Side-chain swaps in a nanobody against the sporulation protein YabP

Target, YabP from an unclassified Clostridium: MVEERKQNNINVMQNVVLENREKLNVTGINDILSFDDQVVILSTDLGMLTIKGSELKINKLNIDESEVKIEGNISNIGYSQDTEEKKGENIFSKIFR

Starting nanobody, 121 residues: QVQLQESGGGLEQPGGSLRLSCATSGVIIEGAFVGWYRQAPGKQRELVATFLRDGSIKYADFVEGRFTISRDNAKNTVYLQMNGLRPEDTAVYYCHALARPYGSSDYFEYWGQGTQVTVSS

In silico complex, binder last:
């Protein structure tokens, strides 16, 4: 238990550095889950990290270094614990009641 | 050198169909984002459809089942089958990838030059 926490802390040295709301460097990521010009969603050991904006671009992604560099007009940066709750089929059965 | 080469654009009537192709070279498309964006005159570029890194597919809401993205990994080619075309689908369609070039562990964004799709009104 303790050793797992140490390894998680070492593997999740996370920094989020935003310059002028235009350049964002994130370290300690596991992967990029979704990406378009308005939303970037990152998987991290500290939770799913969502970046919202416009004209978002990936300058470079390095999985081995656990780092992503994002550029654009950044409007929101937020964490969530929720990664995959509504991939199911529950929506339309509720509508037709 | 990395290249994304689109083809298959053209002029079509409402309700018609087109198939776009994107031949890729110099990148690994398995385990990458690879797909299609479009830009209409005077509008911002927008996602149409893409493969995600886990192989699942994301479609924009406006597609509503009319378009189907597919790929042939052996040919390094990505396709967009467009059915039920409407005048509002008129745009330049771009192949897009977030992928690793050969010999690199880094992912970069790549864009094709675009292919024009015009649906008459």
């Amino acid at each position: 238990m303790v050793e797992e926490r140490k390894q998680n802390n070492i593997n999740v040295m996370q920094n989020v550095v935003l310059e002028n709301r235009e350049k964002l460097n994130v370290t300690g990521i596991n992967d990029i889950l979704s990406f378009d010009d308005q939303v970037v969603i990152l998987s991290t050991d500290l939770g799913m990290l969502t970046i919202k904006g416009s004209e978002l671009k990936i300058n470079k992604l390095n999985i081995d270094e656990s780092e992503v560099k994002i550029e654009g007009n950044i409007s929101n940066i937020g964490y969530s614990q929720d990664t995959e709750e509504k991939k199911g089929e529950n929506i339309f059965s509720k509508i037709f009641r | 050198q990395v290249q994304l080469q689109e083809s298959g654009g053209g002029l079509e009537q409402p309700g018609g169909s087109l198939r776009l192709s994107c031949a890729t070279s110099g990148v690994i498309i398995e385990g990458a984002f690879v797909g299609w964006y479009r830009q209409a005159p005077g509008k911002q570029r927008e996602l149409v459809a893409t493969f995600l890194r886990d192989g699942s597919i994301k479609y924009a809401d406006f597609v509503e089942g009319r378009f189907t993205i597919s790929r042939d990994n052996a040919k390094n080619t990505v396709y967009l089958q467009m059915n039920g075309l409407r005048p509002e689908d008129t745009a330049v369609y771009y192949c897009h990838a977030l992928a690793r070039p050969y010999g690199s562990s880094d992912y970069f964004e790549y864009w094709g030059q675009g292919t024009q799709v015009t649906v008459s009104s």

The site covers two strand segments of the target, D31 to D36 and K57 to N62, plus loop residues D37 and Q38 and helical residues I63 and D64. It mixes hydrophobic side chains, including I32, F35 and I58, with charged and polar ones. Numbering runs sequentially along each chain rather than following an antibody scheme, and every swap is in the binder. All structures and outcomes here are computed predictions, not measurements.

The first variant combines F33W in CDR1 with R53L in CDR2. F33 lies against target I32 through F35, and R53 forms a salt bridge with target D31. So here's the deal with this variant: it is predicted to bind far worse. W33 touches the same residues, but L53 only grazes the target and binder L98 loses target I32. The missing salt bridge and the larger ring may both contribute.

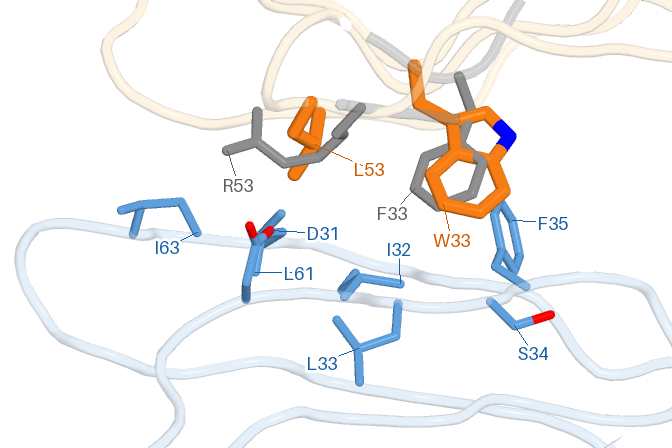
F33W and R53L near target D31 to F35, with old side chains in gray, new ones in orange and target residues in blue. These views use one predicted model apiece and draw its polar contacts as dashes; only those that persist from model to model count as bonds in the text.

L52W enlarges a CDR2 residue that just brushes target L33. L52W versus the best design so far, still the starting sequence: much weaker in the prediction. W52 reaches target L33, S34 and F92, while binder F33, L98 and E109 each lose a contact. The bulky ring probably gains its contacts by unsettling the existing fit.

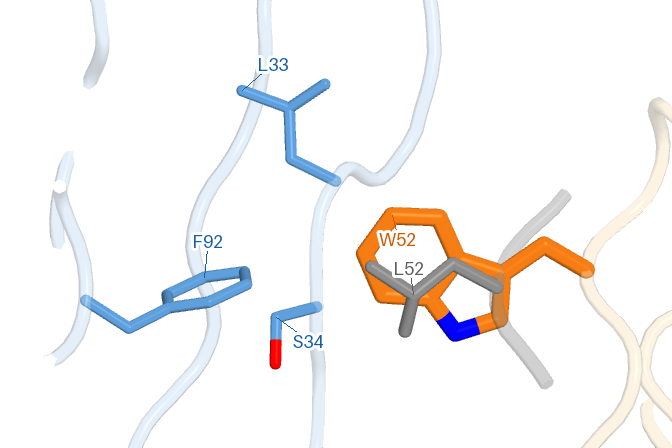
L52W beside target L33, S34 and F92.

Y102P changes a CDR3 residue with no lasting contact to the target. Benchmarked against the best design so far, this variant ranks higher for predicted binding, and it is carried forward. P102 stays clear of the target too, so contacts do not explain the gain. Proline restricts the backbone and may favor the loop's bound shape.

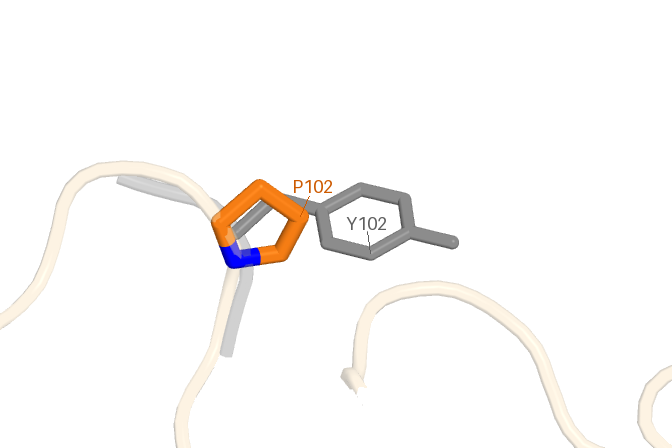
Y102P, with no target residue close enough to draw.

F33Q and Y107W come together. F33 rests on target I32, S34 and F35, while Y107 in CDR3 lies against target L61 and I63 and shares a backbone hydrogen bond with L61. The upshot is far worse predicted binding. The binder has no reliable placement, and either the loss of the ring at 33 or the added bulk at 107 could be responsible.

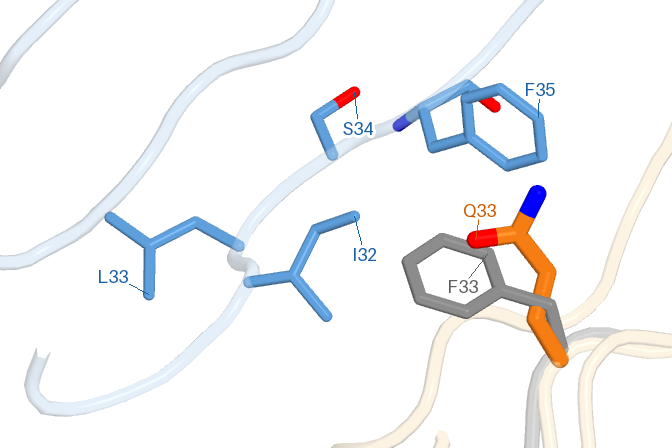
F33Q near target I32 to F35, with the variant laid onto the earlier design's pose.

R53K shortens the side chain that pairs with target D31 and now also touches target I63. Against the best design so far, modelled binding is much weaker. K53 keeps the salt bridge but loses I63, and binder D106 shifts its packing from target K60 to N62. Charge alone seems insufficient here; arginine's reach and flat guanidinium group may matter too.

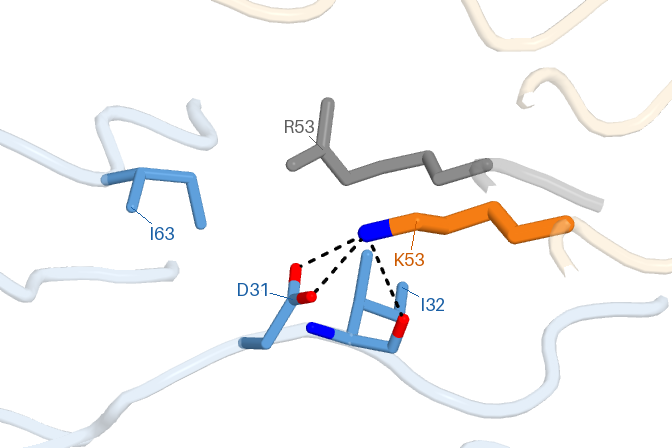
R53K with target D31, I32 and I63.

The next variant pairs K58R with E109D. In CDR2, K58 hydrogen-bonds to target S34 and forms a salt bridge with target D36. In CDR3, E109 lies against target F35 and I58 and hydrogen-bonds to the I58 backbone. The pair ranks far lower for predicted binding. R58 keeps both polar links and adds target F96, whereas D109 touches target I58 and N59 but loses F35 and the hydrogen bond. That suggests aspartate is too short, though neither swap is tested alone.

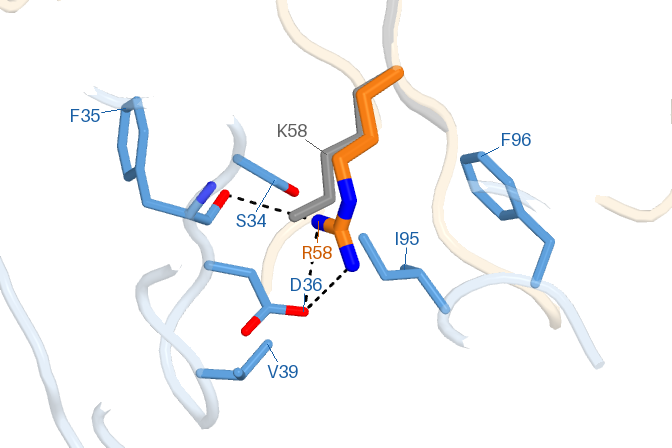
K58R near target S34, D36 and F96, with the old binder laid onto the new pose.

Y107I puts a branched aliphatic side chain where tyrosine covers target L61 and I63. This one is predicted to bind far worse. Its position on the target becomes uncertain. Hydrophobicity alone appears not to be enough, and the tyrosine may help seat the backbone against L61.

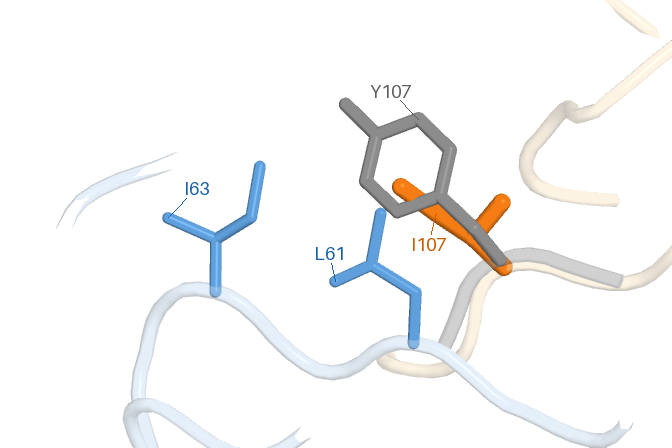
Y107I near target L61 and I63, with the variant laid onto the earlier design's pose.

L98E changes the CDR3 leucine that sits against target F35 and I58. L98E versus the best design so far: much weaker, as computed. No dependable binding arrangement emerges, probably because burying a carboxylate against these nonpolar residues strips its water without supplying a partner.

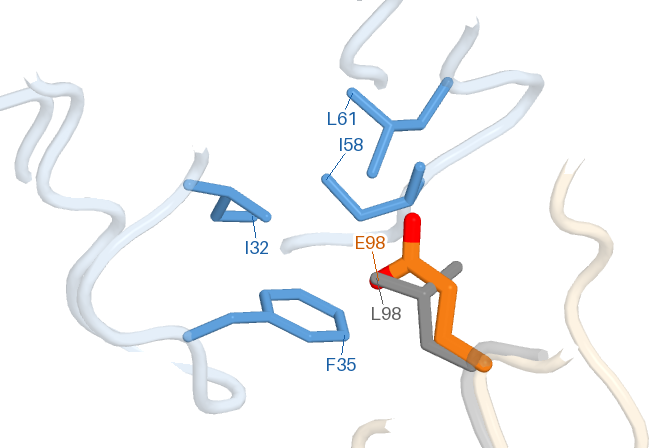
L98E near target I32, F35, I58 and L61, with the variant laid onto the earlier design's pose.

K58N replaces the lysine linking to target S34 and D36 with a short, neutral amide. Benchmarked against the best design so far, it ranks far lower for predicted binding. N58 hardly meets S34 and loses D36, while binder F33 and E109 each give up a contact. Asparagine may be too short to hold a polar link here.

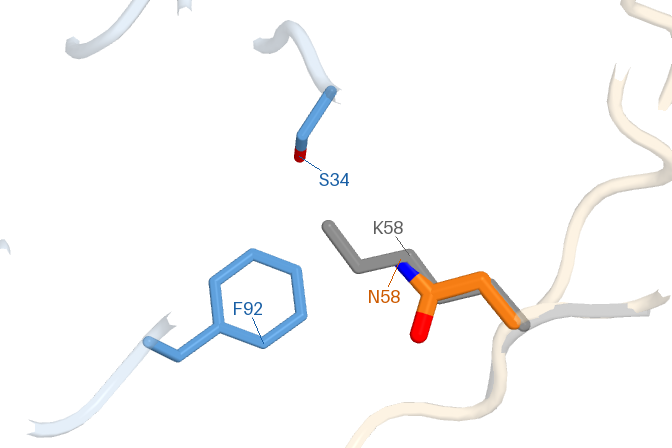
K58N near target S34 and F92, with the old binder laid onto the new pose.

Y107D exchanges the ring on target L61 and I63 for a small acid. The result is far worse predicted binding. The model cannot place the binder with confidence, and a short charged group is probably a poor cover for these hydrophobic residues.

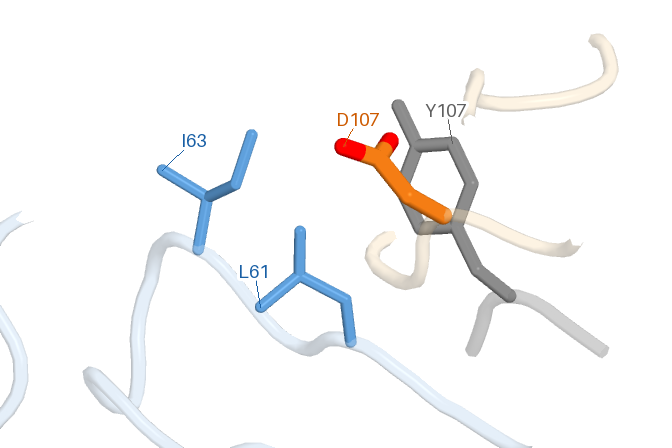
Y107D with target L61 and I63.

S105Y enlarges a CDR3 serine that hydrogen-bonds to target N62. Next to the best design so far, predicted binding is weaker. Y105 loses that bond and only skims target L61, N62 and D64, so the ring seems to offer little in return.

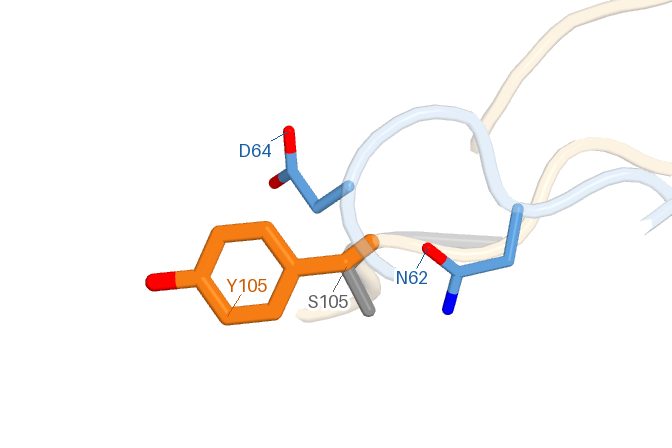
S105Y beside target N62 and D64.

E109H replaces the glutamate that touches target F35 and I58 and bonds to the I58 backbone. The variant ranks far lower for computed binding. Its placement is unresolved. As with aspartate, the side chain may lack the length and shape to reach the backbone while lying against F35.

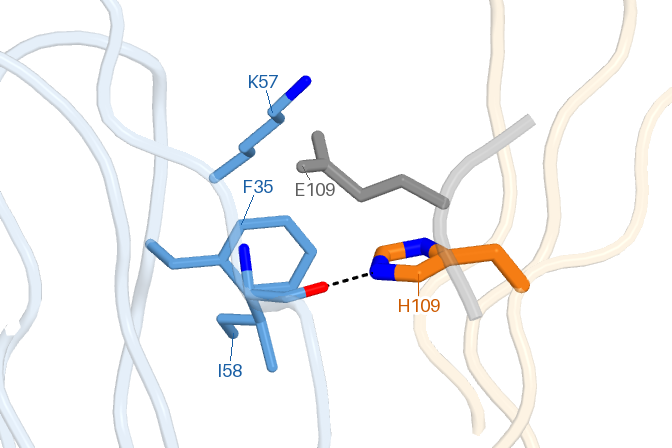
E109H with target F35, K57 and I58.

D106N and Y107E change neighbors in CDR3. D106 touches target K60 and hydrogen-bonds to target N62, and Y107 makes the contacts with target L61 and I63. Together they are predicted to bind worse. N106 retains both interactions, and E107 keeps L61 and the backbone bond but loses I63. Position 107 can thus pair with the strand without a ring, at least alongside N106. The cost could come from the missing ring or from removing a negative charge beside K60.

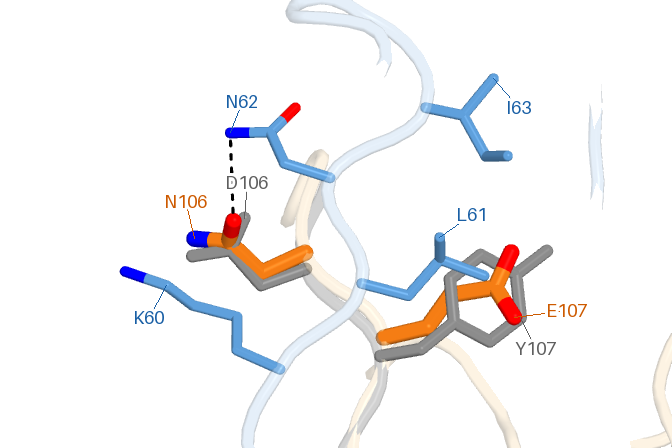
D106N and Y107E along target K60 to I63.

L52K comes with F108Y. L52 has only a glancing contact with target L33, and F108 in CDR3 lies against target K60. This pair versus the best design so far: stronger in the prediction, so both swaps join Y102P. K52 still just brushes L33, Y108 stays on K60, and binder Y107 loses target I63. These contacts do not explain the gain, and neither swap can be credited alone.

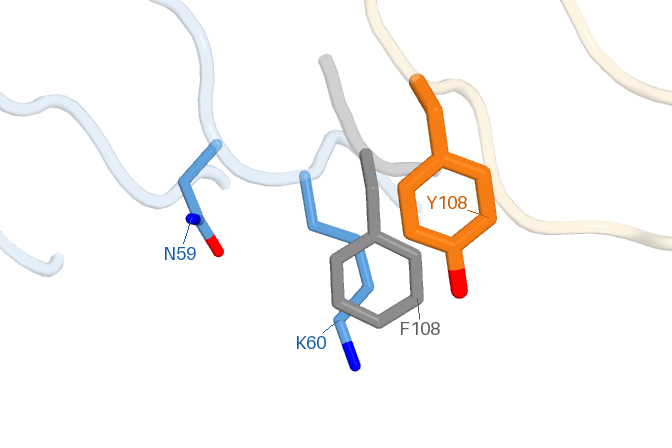
F108Y beside target N59 and K60.

K58E reverses the charge of a lysine that, in the updated design, only grazes target S34 and D36. Benchmarked against the best design so far, it ranks higher for predicted binding and is kept. E58 hydrogen-bonds to S34, and binder R53 adds packing on target D31. With the salt bridge to D36 already gone, there is probably little to lose, and glutamate can restore the S34 bond that asparagine missed in the earlier background.

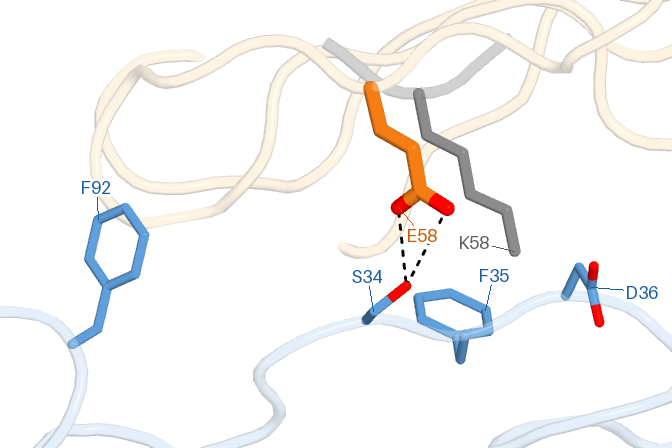
K58E near target S34, F35, D36 and F92.

F33V shrinks the side chain spanning target I32, S34 and F35. The variant is expected to bind far worse. V33 reaches only F35, binder E58 loses its bond to S34, and binder E109 loses a contact with target K57. Valine seems too small to cover the strand and steady the surrounding interface.

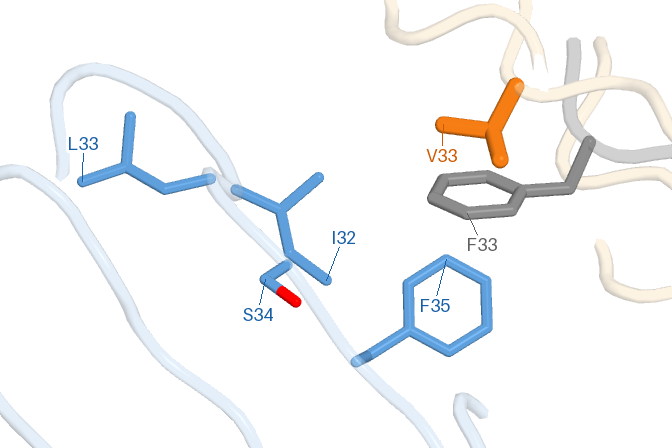
F33V against target I32 to F35.

S105M removes the serine hydroxyl that bonds to target N62. S105M versus the best design so far: about equivalent in predicted binding, and serine stays. M105 loses the bond but settles against target D64. Flexible methionine may make up the loss with packing that the rigid tyrosine could not achieve.

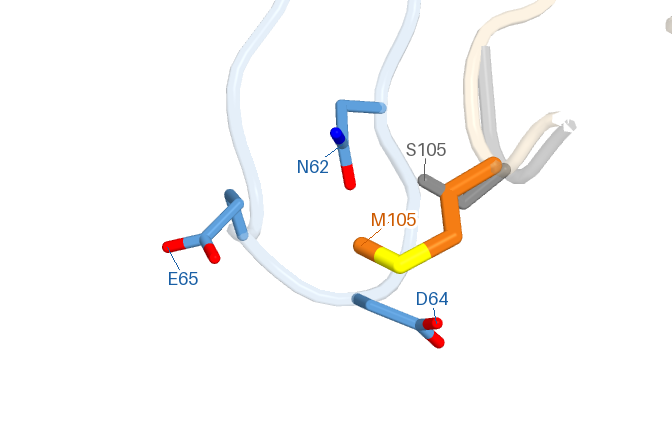
S105M near target N62, D64 and E65.

L98A and Y107L alter the leucine on target F35 and I58 and the tyrosine paired with target L61. The combination ranks far lower for predicted binding. The binder finds no well-defined position. Both swaps shrink side chains that cover hydrophobic surface, so either may be the cause.

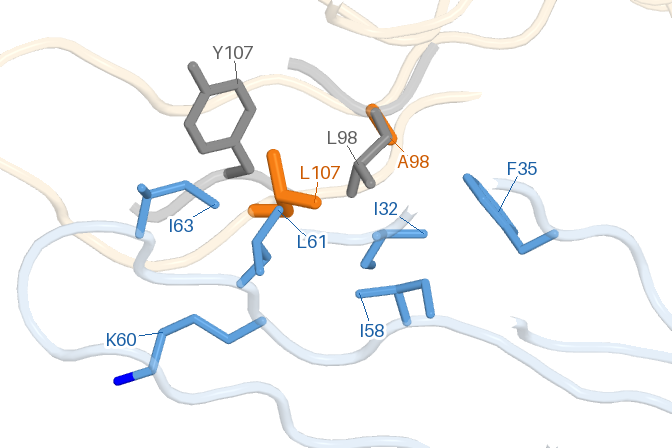
L98A and Y107L near target F35, I58 and L61, with the variant laid onto the earlier design's pose.

F33L keeps a sizeable hydrophobic group where the ring meets target I32, S34 and F35. Here the prediction is far worse binding. Like valine, leucine touches only F35, and binder L98 loses its own contact with that residue. The breadth of the flat phenyl ring appears to matter.

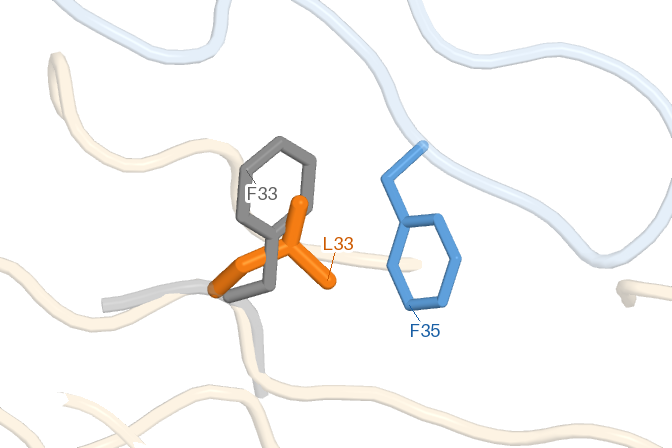
F33L beside target F35, with the old binder laid onto the new pose.

The best design overall carries L52K, K58E, Y102P and F108Y. It is predicted to bind far better than the start, with a confidently modelled interface.

Final nanobody: QVQLQESGGGLEQPGGSLRLSCATSGVIIEGAFVGWYRQAPGKQRELVATFKRDGSIEYADFVEGRFTISRDNAKNTVYLQMNGLRPEDTAVYYCHALARPPGSSDYYEYWGQGTQVTVSS

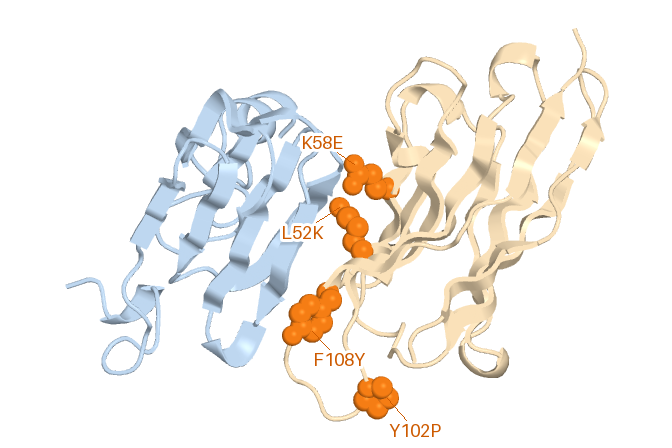
The final complex, with the target in pale blue, the binder in pale orange and side chains that differ from the start as orange spheres.

The predictions favor a binder that covers target I32, F35 and I58 with closely fitted hydrophobic groups: phenylalanine at binder position 33 and leucine at 98, with H96 also on F35. Along the other strand segment, they favor tyrosine at 107 pairing with target L61 and a full-length glutamate at 109 reaching the backbone of target I58. Binder D106 and Y108 lie on target K60, while D106 and S105 bond to target N62, although methionine at 105 does about as well.

Around this core, the models favor arginine at 53 for target D31 and, in the final background, glutamate at 58 for target S34. Framework residues Y37 and R45 meet target D36 and D37, and proline is favored at 102, away from the target. The changes to avoid are smaller side chains at 33, a charge at 98, lysine at 53, asparagine at 58, bulky rings at 52 or 105, and the tested replacements of Y107 and E109.